# Recognition of a DUF7226 domain by a helical minibinder

Target, a DUF7226 domain-containing protein from a Myxococcales bacterium: MQTLDVPQANDLDTVRAVVHAAWRGAGNLDAIADFTGFSRRHTHYRAHAARILGLLRVEEDEVFLTPLGERLVGTDPHTDKERMVLGQAVEQSPVMQVLAPDLLGREPPSIDDLAERLFQECKLSTTTARRRANGLLAWRRRVLGHALKGWPEPAPAEPAKPKTKGEQLSLF

Starting binder, 75 residues: QRPLTDAEFERAIAILERSVAEFRAEMRRNGLDPDESGLMQDDYQALQILRAAREAGEIPEDIKLLAREVLEADQ

Folding the sequences together gives this model.
């Protein structure tokens, strides 16, 4: 498993916001960033996590909502119904079945055990393996209803205006 | 397994500095105080690790690998 296959986004509320943008018609990463107000780097992290969870399909720059992603955004945030869909997303994810099949079990894996599994699976630095393990435990808390108040959902973007040629486009 | 250059190490730091600044701005736009909650953004933790290695004047191989991970993720 490659380092980039490990989820980097720790906050499932922001991952949900990316899925919501796709449901609203954002068809690529730049459109998602415009809709959510997230930076390009954080949009990439959150879209990558959504792909790992089967909530989006991402092909190069193009983004497609999946049936599971549509079910997620059809729930209200921080409800039992949302958490059921998020739990299904974690359990059906092939990547998550390799990294943490016991993540949503009765007892959480210890951070040390989880970091060791990540280190063995992904050739990560030891500090990155521990940071990723901590992120997966945050996902567990969110899915099981133990997370603190999440990020508010970003306000919908205004209807699109024609972009001018120099607006926020940079080759660098 | 190419050796990491000094320029690449500094680029990894710059990437993380920008990411942390952007995340703090996102928090403020969403009504959260970046300094109050004790939130530990992953990129902030990585930044502190790279800065500590730079300050020490010696960069262990595990820390060089972290810097490569940052550069690869930015692509």
């Amino acid at each position: 498993m490659q380092t980039l296959d490990v989820p980097q986004a720790n906050d499932l509320d922001t991952v949900r916001a990316v899925v919501h943008a796709a449901w609203r018609g954002a068809g690529n990463l730049d459109a998602i960033a415009d809709f959510t107000g997230f930076s390009r780097r954080h949009t990439h992290y959150r879209a990558h996590a959504a792909r790992i969870l089967g909530l989006l399909r991402v092909e190069e720059d193009e983004v497609f909502l999946t049936p599971l992603g549509e079910r997620l955004v059809g729930t209200d945030p921080h409800t039992d119904k949302e958490r059921m869909v998020l739990g299904q997303a974690v359990e059906q994810s092939p990547v998550m079945q390799v990294l943490a099949p016991d993540l949503l079990g009765r007892e959480p894996p210890s951070i040390d055990d989880l970091a060791e599994r990540l280190f063995q699976e992904c050739k990560l630095s030891t500090t990155t393996a521990r940071r990723r393990a901590n992120g997966l435990l945050a996902w567990r808390r969110r899915v099981l209803g133990h997370a603190l108040k999440g990020w508010p959902e970003p306000a919908p973007a205004e209807p699109a205006k024609p972009k001018t040629k120099g607006e926020q486009l940079s080759l660098f | 397994q190419r050796p990491l250059t000094d320029a690449e190490f500094e680029r990894a730091i710059a990437i993380l500095e920008r990411s942390v600044a952007e995340f703090r701005a996102e928090m403020r736009r969403n009504g959260l105080d970046p300094d109050e909650s004790g939130l530990m953004q992953d990129d902030y933790q990585a930044l502190q690790i790279l800065r500590a290695a730079r300050e020490a004047g010696e960069i262990p191989e595990d820390i060089k690998l972290l810097a490569r991970e940052v550069l690869e993720a930015d692509q």

The site spans several target helices and loops. The binder's first helix lies against target Phe38, Ser39, His42 and Trp151, its third faces Arg41, Tyr45, Arg131 and Arg132, and its fourth reaches Ser125 to Thr128. Every substitution is in the binder and is judged against the baseline, the best design so far. All structures and outcomes here come from computation, not experiment.

## 1. Leu32Glu + Asp43Glu + Asp62Glu

Leu32 rests on target Trp151, Asp43 engages target Arg41 and Tyr45, and Asp62 hydrogen-bonds to target Thr126. The design is predicted to bind much more weakly. No reliable binding mode emerges. Charging a hydrophobic contact or lengthening either aspartate could be responsible.

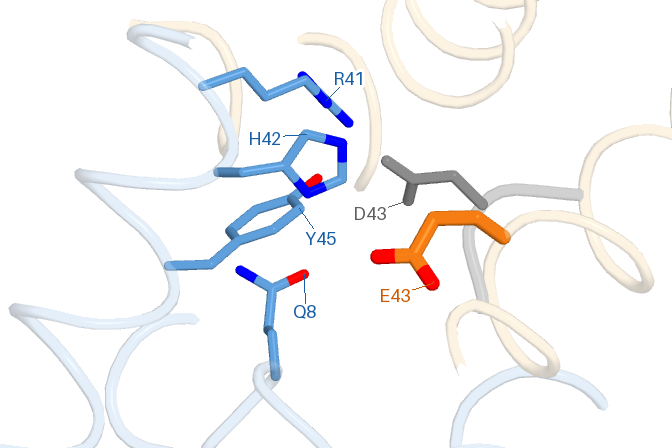
Asp43Glu, superimposed near target Arg41, His42 and Tyr45, with the old side chain gray, the new orange and target residues blue. Throughout, dashed lines are the polar contacts of just the one model drawn; the text counts only contacts that most of the models share.

## 2. Asp42Glu

Asp42 forms salt bridges with target Arg131 and Arg132. The substitution is predicted to be damaging, and the binder's placement becomes uncertain. Since the charge is conserved, the extra methylene probably misplaces the carboxylate.

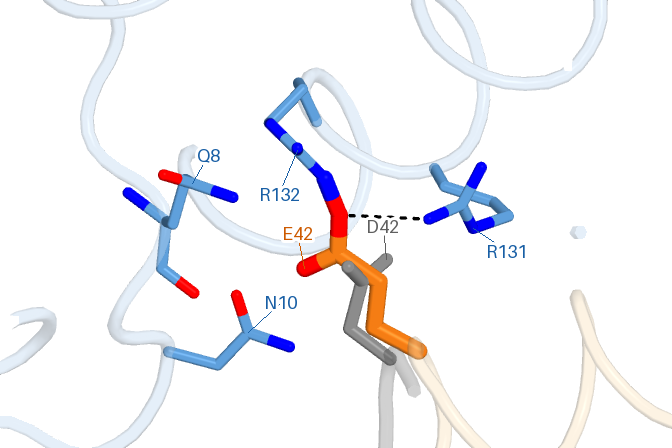
Asp42Glu near target Arg131 and Arg132.

## 3. Glu26Leu

Glu26 lies against target Phe38 and Trp151, hydrogen-bonds to the Ser39 backbone and pairs with Arg46. Leucine underperforms in silico, with no dependable docking arrangement. It could suit the aromatic neighbors, but the lost polar bonds apparently matter more.

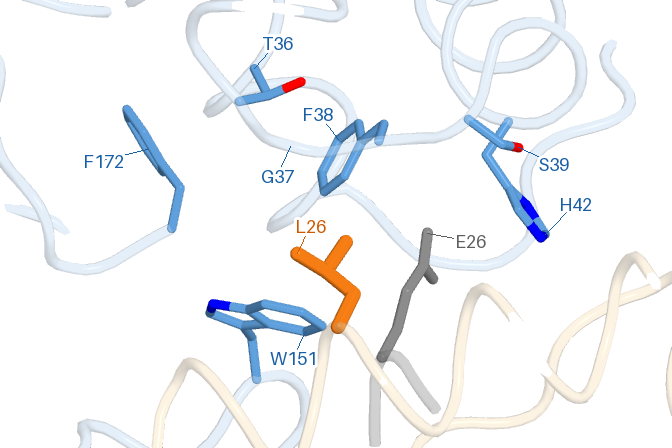
Glu26Leu near target Phe38, Ser39 and Trp151.

## 4. Leu32Ile + Leu66Gln + Asp74Tyr

Leu32 touches target Trp151, Leu66 grazes the region around target Thr127, and Asp74 pairs with target Arg41. The combination is predicted to be tolerated, without benefit, and is not retained.

Ile32 keeps the tryptophan contact, Gln66 hydrogen-bonds to target Thr127, and Tyr74 replaces the salt bridge with packing. Binder Asp62 also bonds to that threonine, while Ile49 leaves it. Gains and losses may cancel.

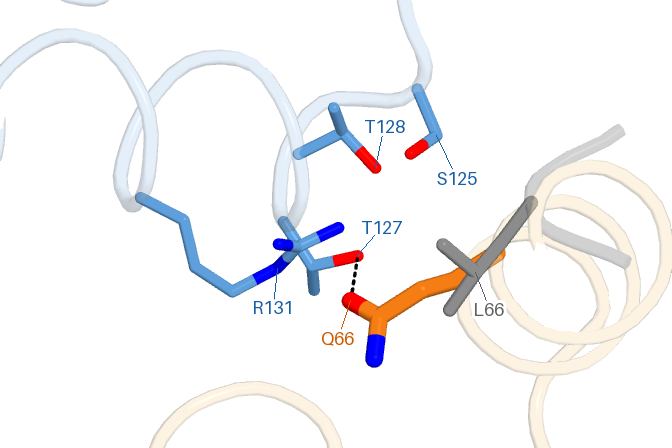
Leu66Gln near target Ser125, Thr127, Thr128 and Arg131.

## 5. Glu22Asn + Leu65Tyr + Glu69Gln

Glu22 hydrogen-bonds to target Ser39, Leu65 leans on target Ser125, and Glu69 bonds to target Ser125 and Thr128. This design comes out far behind in the prediction, and its orientation is unresolved. Amides accept hydrogen bonds less strongly than carboxylates, and tyrosine may crowd the target loop, but these effects cannot be separated.

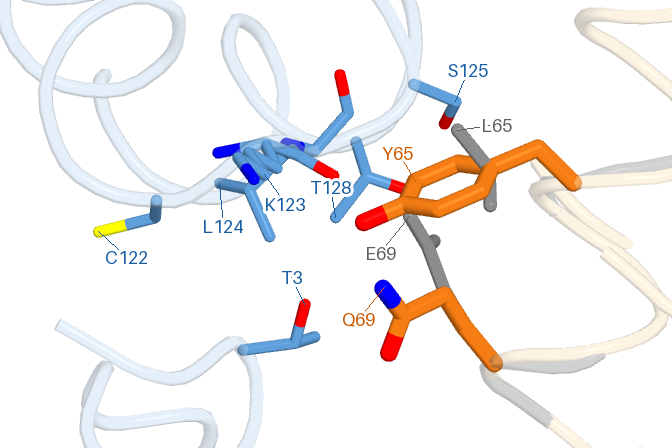
Glu69Gln and Leu65Tyr, superimposed near target Lys123, Leu124, Ser125 and Thr128.

## 6. Glu22Trp + Met27Asp + Asp43Glu

Glu22 contacts target Ser39, Met27 sits against target Trp151, and Asp43 binds target Arg41 and Tyr45. Much weaker binding is predicted, with no trustworthy complex. Asp43Glu also appears in design 1, which casts suspicion on it, although a bulky indole at 22 or a charge beside the target tryptophan could equally explain the loss.

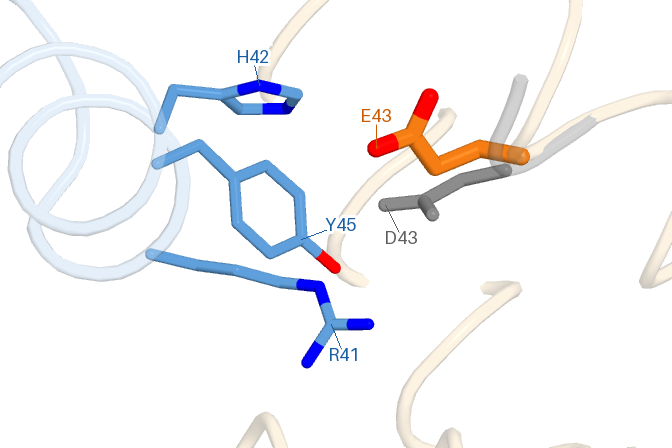
Asp43Glu, superimposed near target Arg41, His42 and Tyr45.

## 7. Gln41Trp + Ala46Ser + Leu65Phe

Gln41 hydrogen-bonds to target His42, Ala46 brushes target Arg131, and Leu65 meets target Ser125. The set is predicted to be severely damaging. The model cannot place the binder with confidence. As in design 5, an aromatic ring at 65 may be too large, though neither design isolates it.

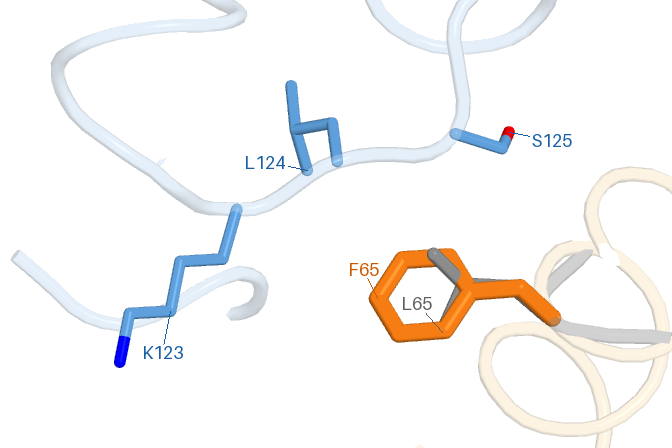
Leu65Phe, superimposed near target Lys123, Leu124 and Ser125.

## 8. Ser19Asp + Glu26Gln + Ala46Ile

Ser19 hydrogen-bonds to target Arg41 and His42, Glu26 pairs with target Arg46, and Ala46 lies just within reach of target Arg131. The design underperforms heavily in silico and has no well-defined bound position. Glutamine cannot form the salt bridge, consistent with design 3, but the larger residues at 19 and 46 may also interfere.

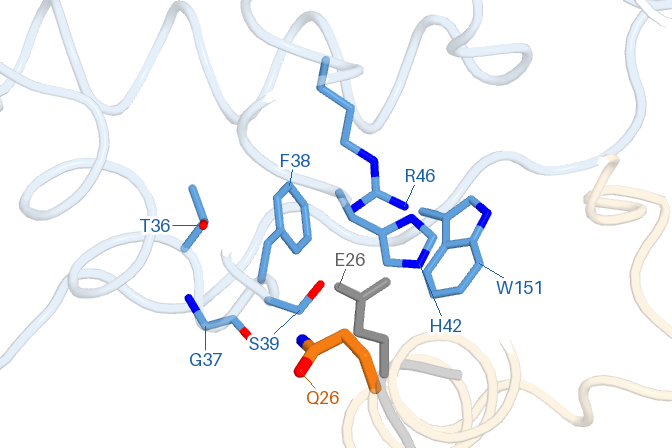
Glu26Gln, superimposed near target Phe38, Ser39, Arg46 and Trp151.

## 9. Arg29Met + Gln45His + Val70Tyr

Arg29 donates a hydrogen bond to the target Gly37 backbone, Gln45 lies along target Arg131, and Val70 skims target Arg41. The prediction puts this design far behind, without a convincing docked structure. Methionine cannot supply arginine's hydrogen bond, and either new ring might fit poorly. The starting binder remains the baseline.

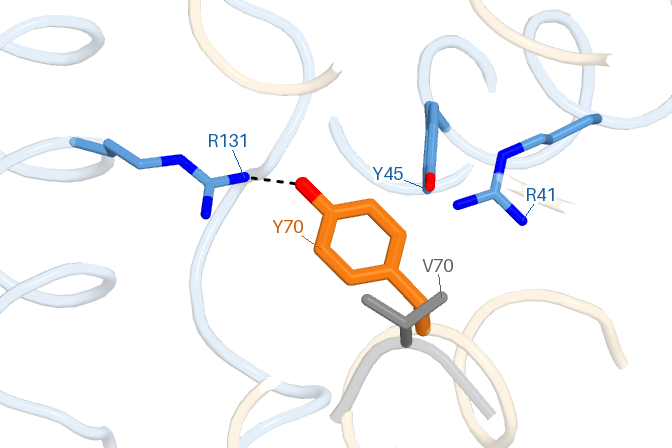
Val70Tyr near target Arg41, Tyr45 and Arg131.

## 10. Asn30Tyr

Asn30, at the end of the first helix, touches target Trp151 and Pro152. The variant is predicted to bind much more tightly and becomes the baseline.

Tyr30 packs against target Ala17 and Phe38 and hydrogen-bonds to the Thr36 backbone. Binder Arg29 shifts its bond from target Gly37 to Thr36, and binder Glu26 gains contact with target His42. Tyrosine probably succeeds by combining a broad ring for nonpolar surfaces with a hydroxyl that can reach the target main chain.

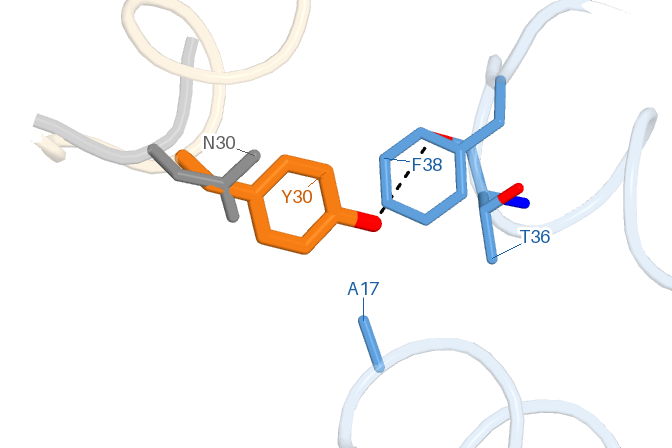
Asn30Tyr, superimposed near target Ala17, Thr36 and Phe38.

## 11. Met27Val + Met40Asp + Glu58Arg

In the new baseline, Met27 touches target Asp11 and Met40 touches target Asn134, while Glu58 has no persistent partner. The design comes out level in the prediction and is set aside.

Val27 rests on target Trp151, Asp40 only grazes target His42, and Arg58 remains unengaged. Neither methionine appears essential.

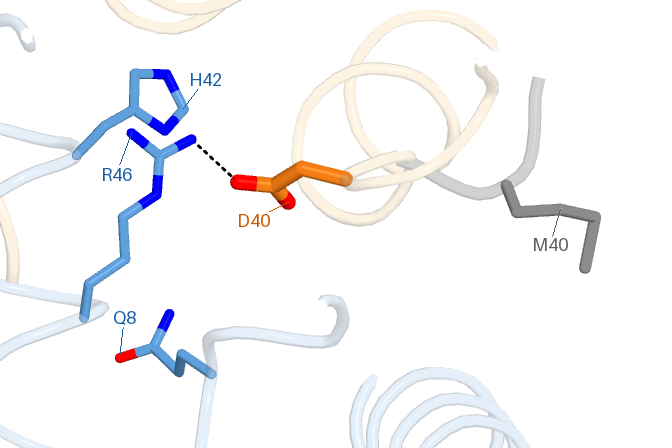
Met40Asp, superimposed near target Gln8, His42 and Arg46.

## 12. Gln41Leu

Gln41 now makes only glancing contact with target Asn10 and His42. Leucine is predicted to be tolerated but neutral, so the baseline stands.

Leu41 packs against target His42, binder Ser19 settles against target Arg41, and binder Arg29 returns to target Gly37. This added packing seems insufficient on its own.

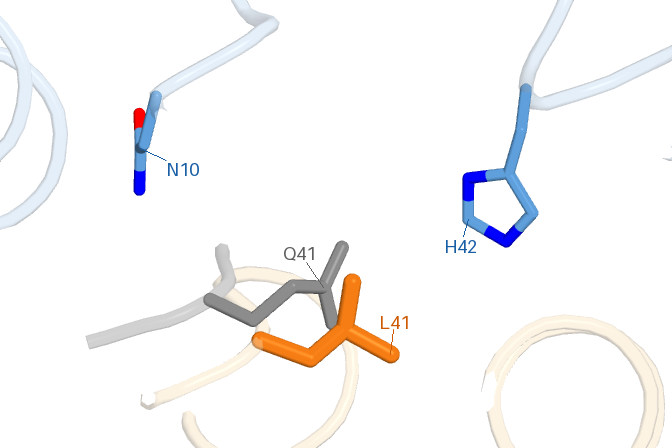
Gln41Leu near target Asn10 and His42.

## 13. Arg18Gln + Met27Ala + Gln41Leu

Arg18 has no lasting target contact, Met27 touches target Asp11, and Gln41 brushes target Asn10 and His42. The combination outperforms the baseline in silico, and all three substitutions are carried forward.

Gln18 lightly touches target Arg41, Ala27 fits against target Trp151, and Leu41 covers target His42. Binder Glu22 gains a salt bridge to target Arg41, while binder Asp43 loses its own. Since Gln41Leu alone is neutral, the gain probably requires at least one other change. Removing a positive charge near the target arginine is plausible, as is making room for the tryptophan.

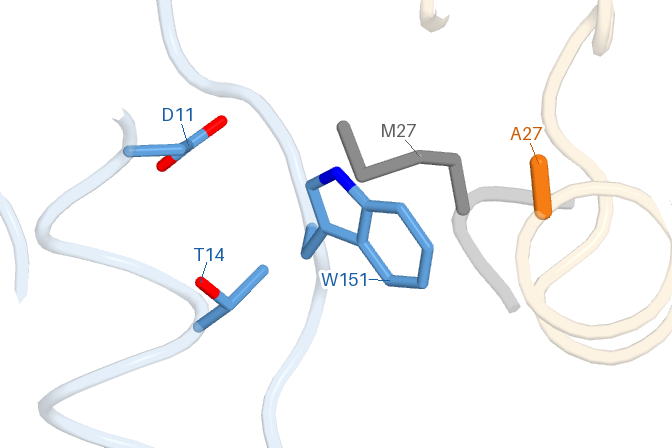
Met27Ala near target Asp11, Thr14 and Trp151.

## 14. Tyr30Arg + Leu32Ile + Asp62Asn

In this baseline, Tyr30 bonds to the target Thr36 backbone and packs against Thr36, Phe38, Trp151, Pro152 and Pro154. Leu32 also touches target Trp151, and Asp62 hydrogen-bonds to target Thr126 and Thr127. The design is predicted to bind more weakly and is dropped.

Arg30 preserves the backbone bond and the Phe38 contact but loses the tryptophan and prolines. Ile32 disengages, although it holds contact in design 4, and Asn62 loses the threonine bonds. Both ends of the interface loosen, so the cause may be shared.

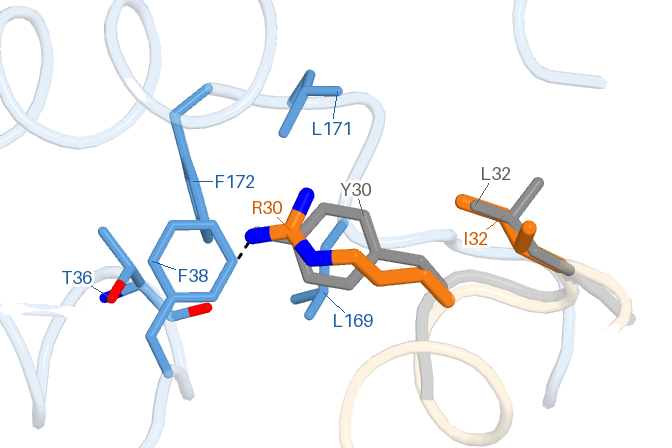
Tyr30Arg and Leu32Ile, superimposed near target Thr36 and Phe38.

## 15. Tyr30Leu + Leu32Ser + Leu66Ile

Tyr30 and Leu32 both contact target Trp151, while Leu66 sits loosely near target Thr127. These substitutions come out behind in the prediction and are not kept.

Leu30 retains only target Phe38, Ser32 has no stable partner, and binder Phe23 also loses target Trp151. Ile66 packs against target Thr127, but this apparently cannot offset the erosion of the aromatic cluster.

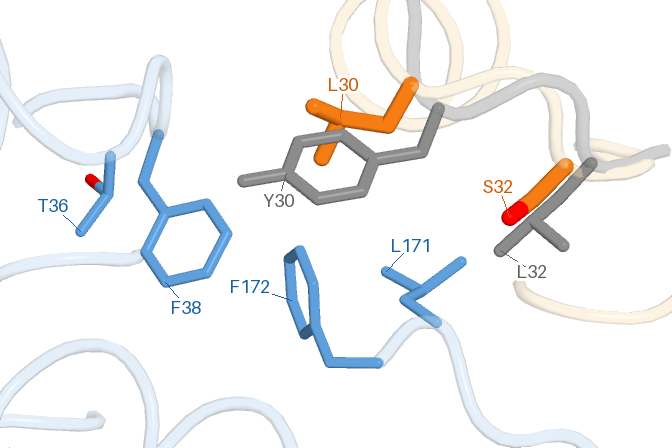
Tyr30Leu and Leu32Ser, superimposed near target Thr36 and Phe38.

## 16. Ser19Leu + Ile63Thr + Leu66Glu

Ser19 rests against target Arg41 and hydrogen-bonds to His42; Ile63 and Leu66 make marginal contact around target Thr127. The design is predicted to bind far more weakly.

Glu66 gains a hydrogen bond to target Thr127 and a salt bridge to Arg131, while Thr63 makes no steady contact. Leu19 loses the bonds to target His42. Binder Glu22, Phe23 and Asp43 also lose interactions with target Arg41, His42 and Tyr45, respectively. Leucine may disrupt the center of the site, outweighing the new peripheral bonds.

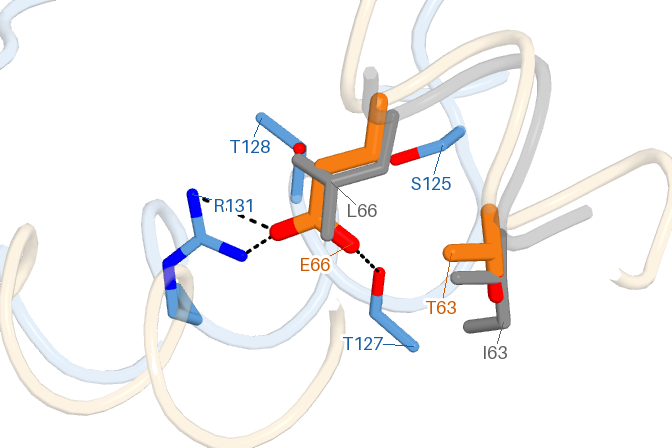
Leu66Glu and Ile63Thr near target Ser125, Thr127, Thr128 and Arg131.

## What the predictions favor

The best binder is design 13, carrying Arg18Gln + Met27Ala + Asn30Tyr + Gln41Leu. It far outperforms the start in silico, with a confidently modelled interface.

Final sequence: QRPLTDAEFERAIAILEQSVAEFRAEARRYGLDPDESGLMLDDYQALQILRAAREAGEIPEDIKLLAREVLEADQ

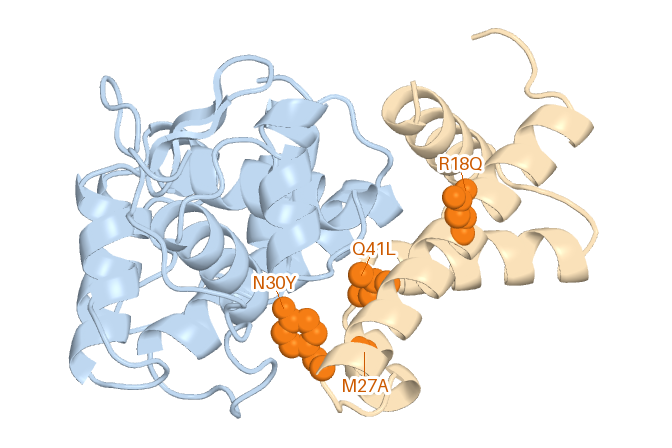
The final complex, with the target pale blue, the binder pale orange and the substituted side chains as orange spheres.

The predictions favor tyrosine at binder position 30, the only gain traced to a single substitution, where it joins aromatic packing to a bond with the target Thr36 backbone. Binder Phe23, Ala27 and Leu32 complete a nonpolar surface around target Trp151, and small, polar Ser19 suits target His42.

The target's arginines call for carboxylates of the proper reach. Single substitutions support keeping binder Glu26 opposite target Arg46, and binder Asp42 opposite target Arg131 and Arg132. Less direct evidence favors binder Glu22 at target Arg41, Asp43 at target Tyr45, and Asp62 and Glu69 along target Ser125 to Thr128.

The clearest changes to avoid are lengthening Asp42 and making position 26 hydrophobic. Enlarging Ser19, replacing Tyr30, putting polar residues at 32 and placing rings at 65 are also suspect, though seen only in combinations. New contacts at the edge offer little predicted benefit when the central ones are lost.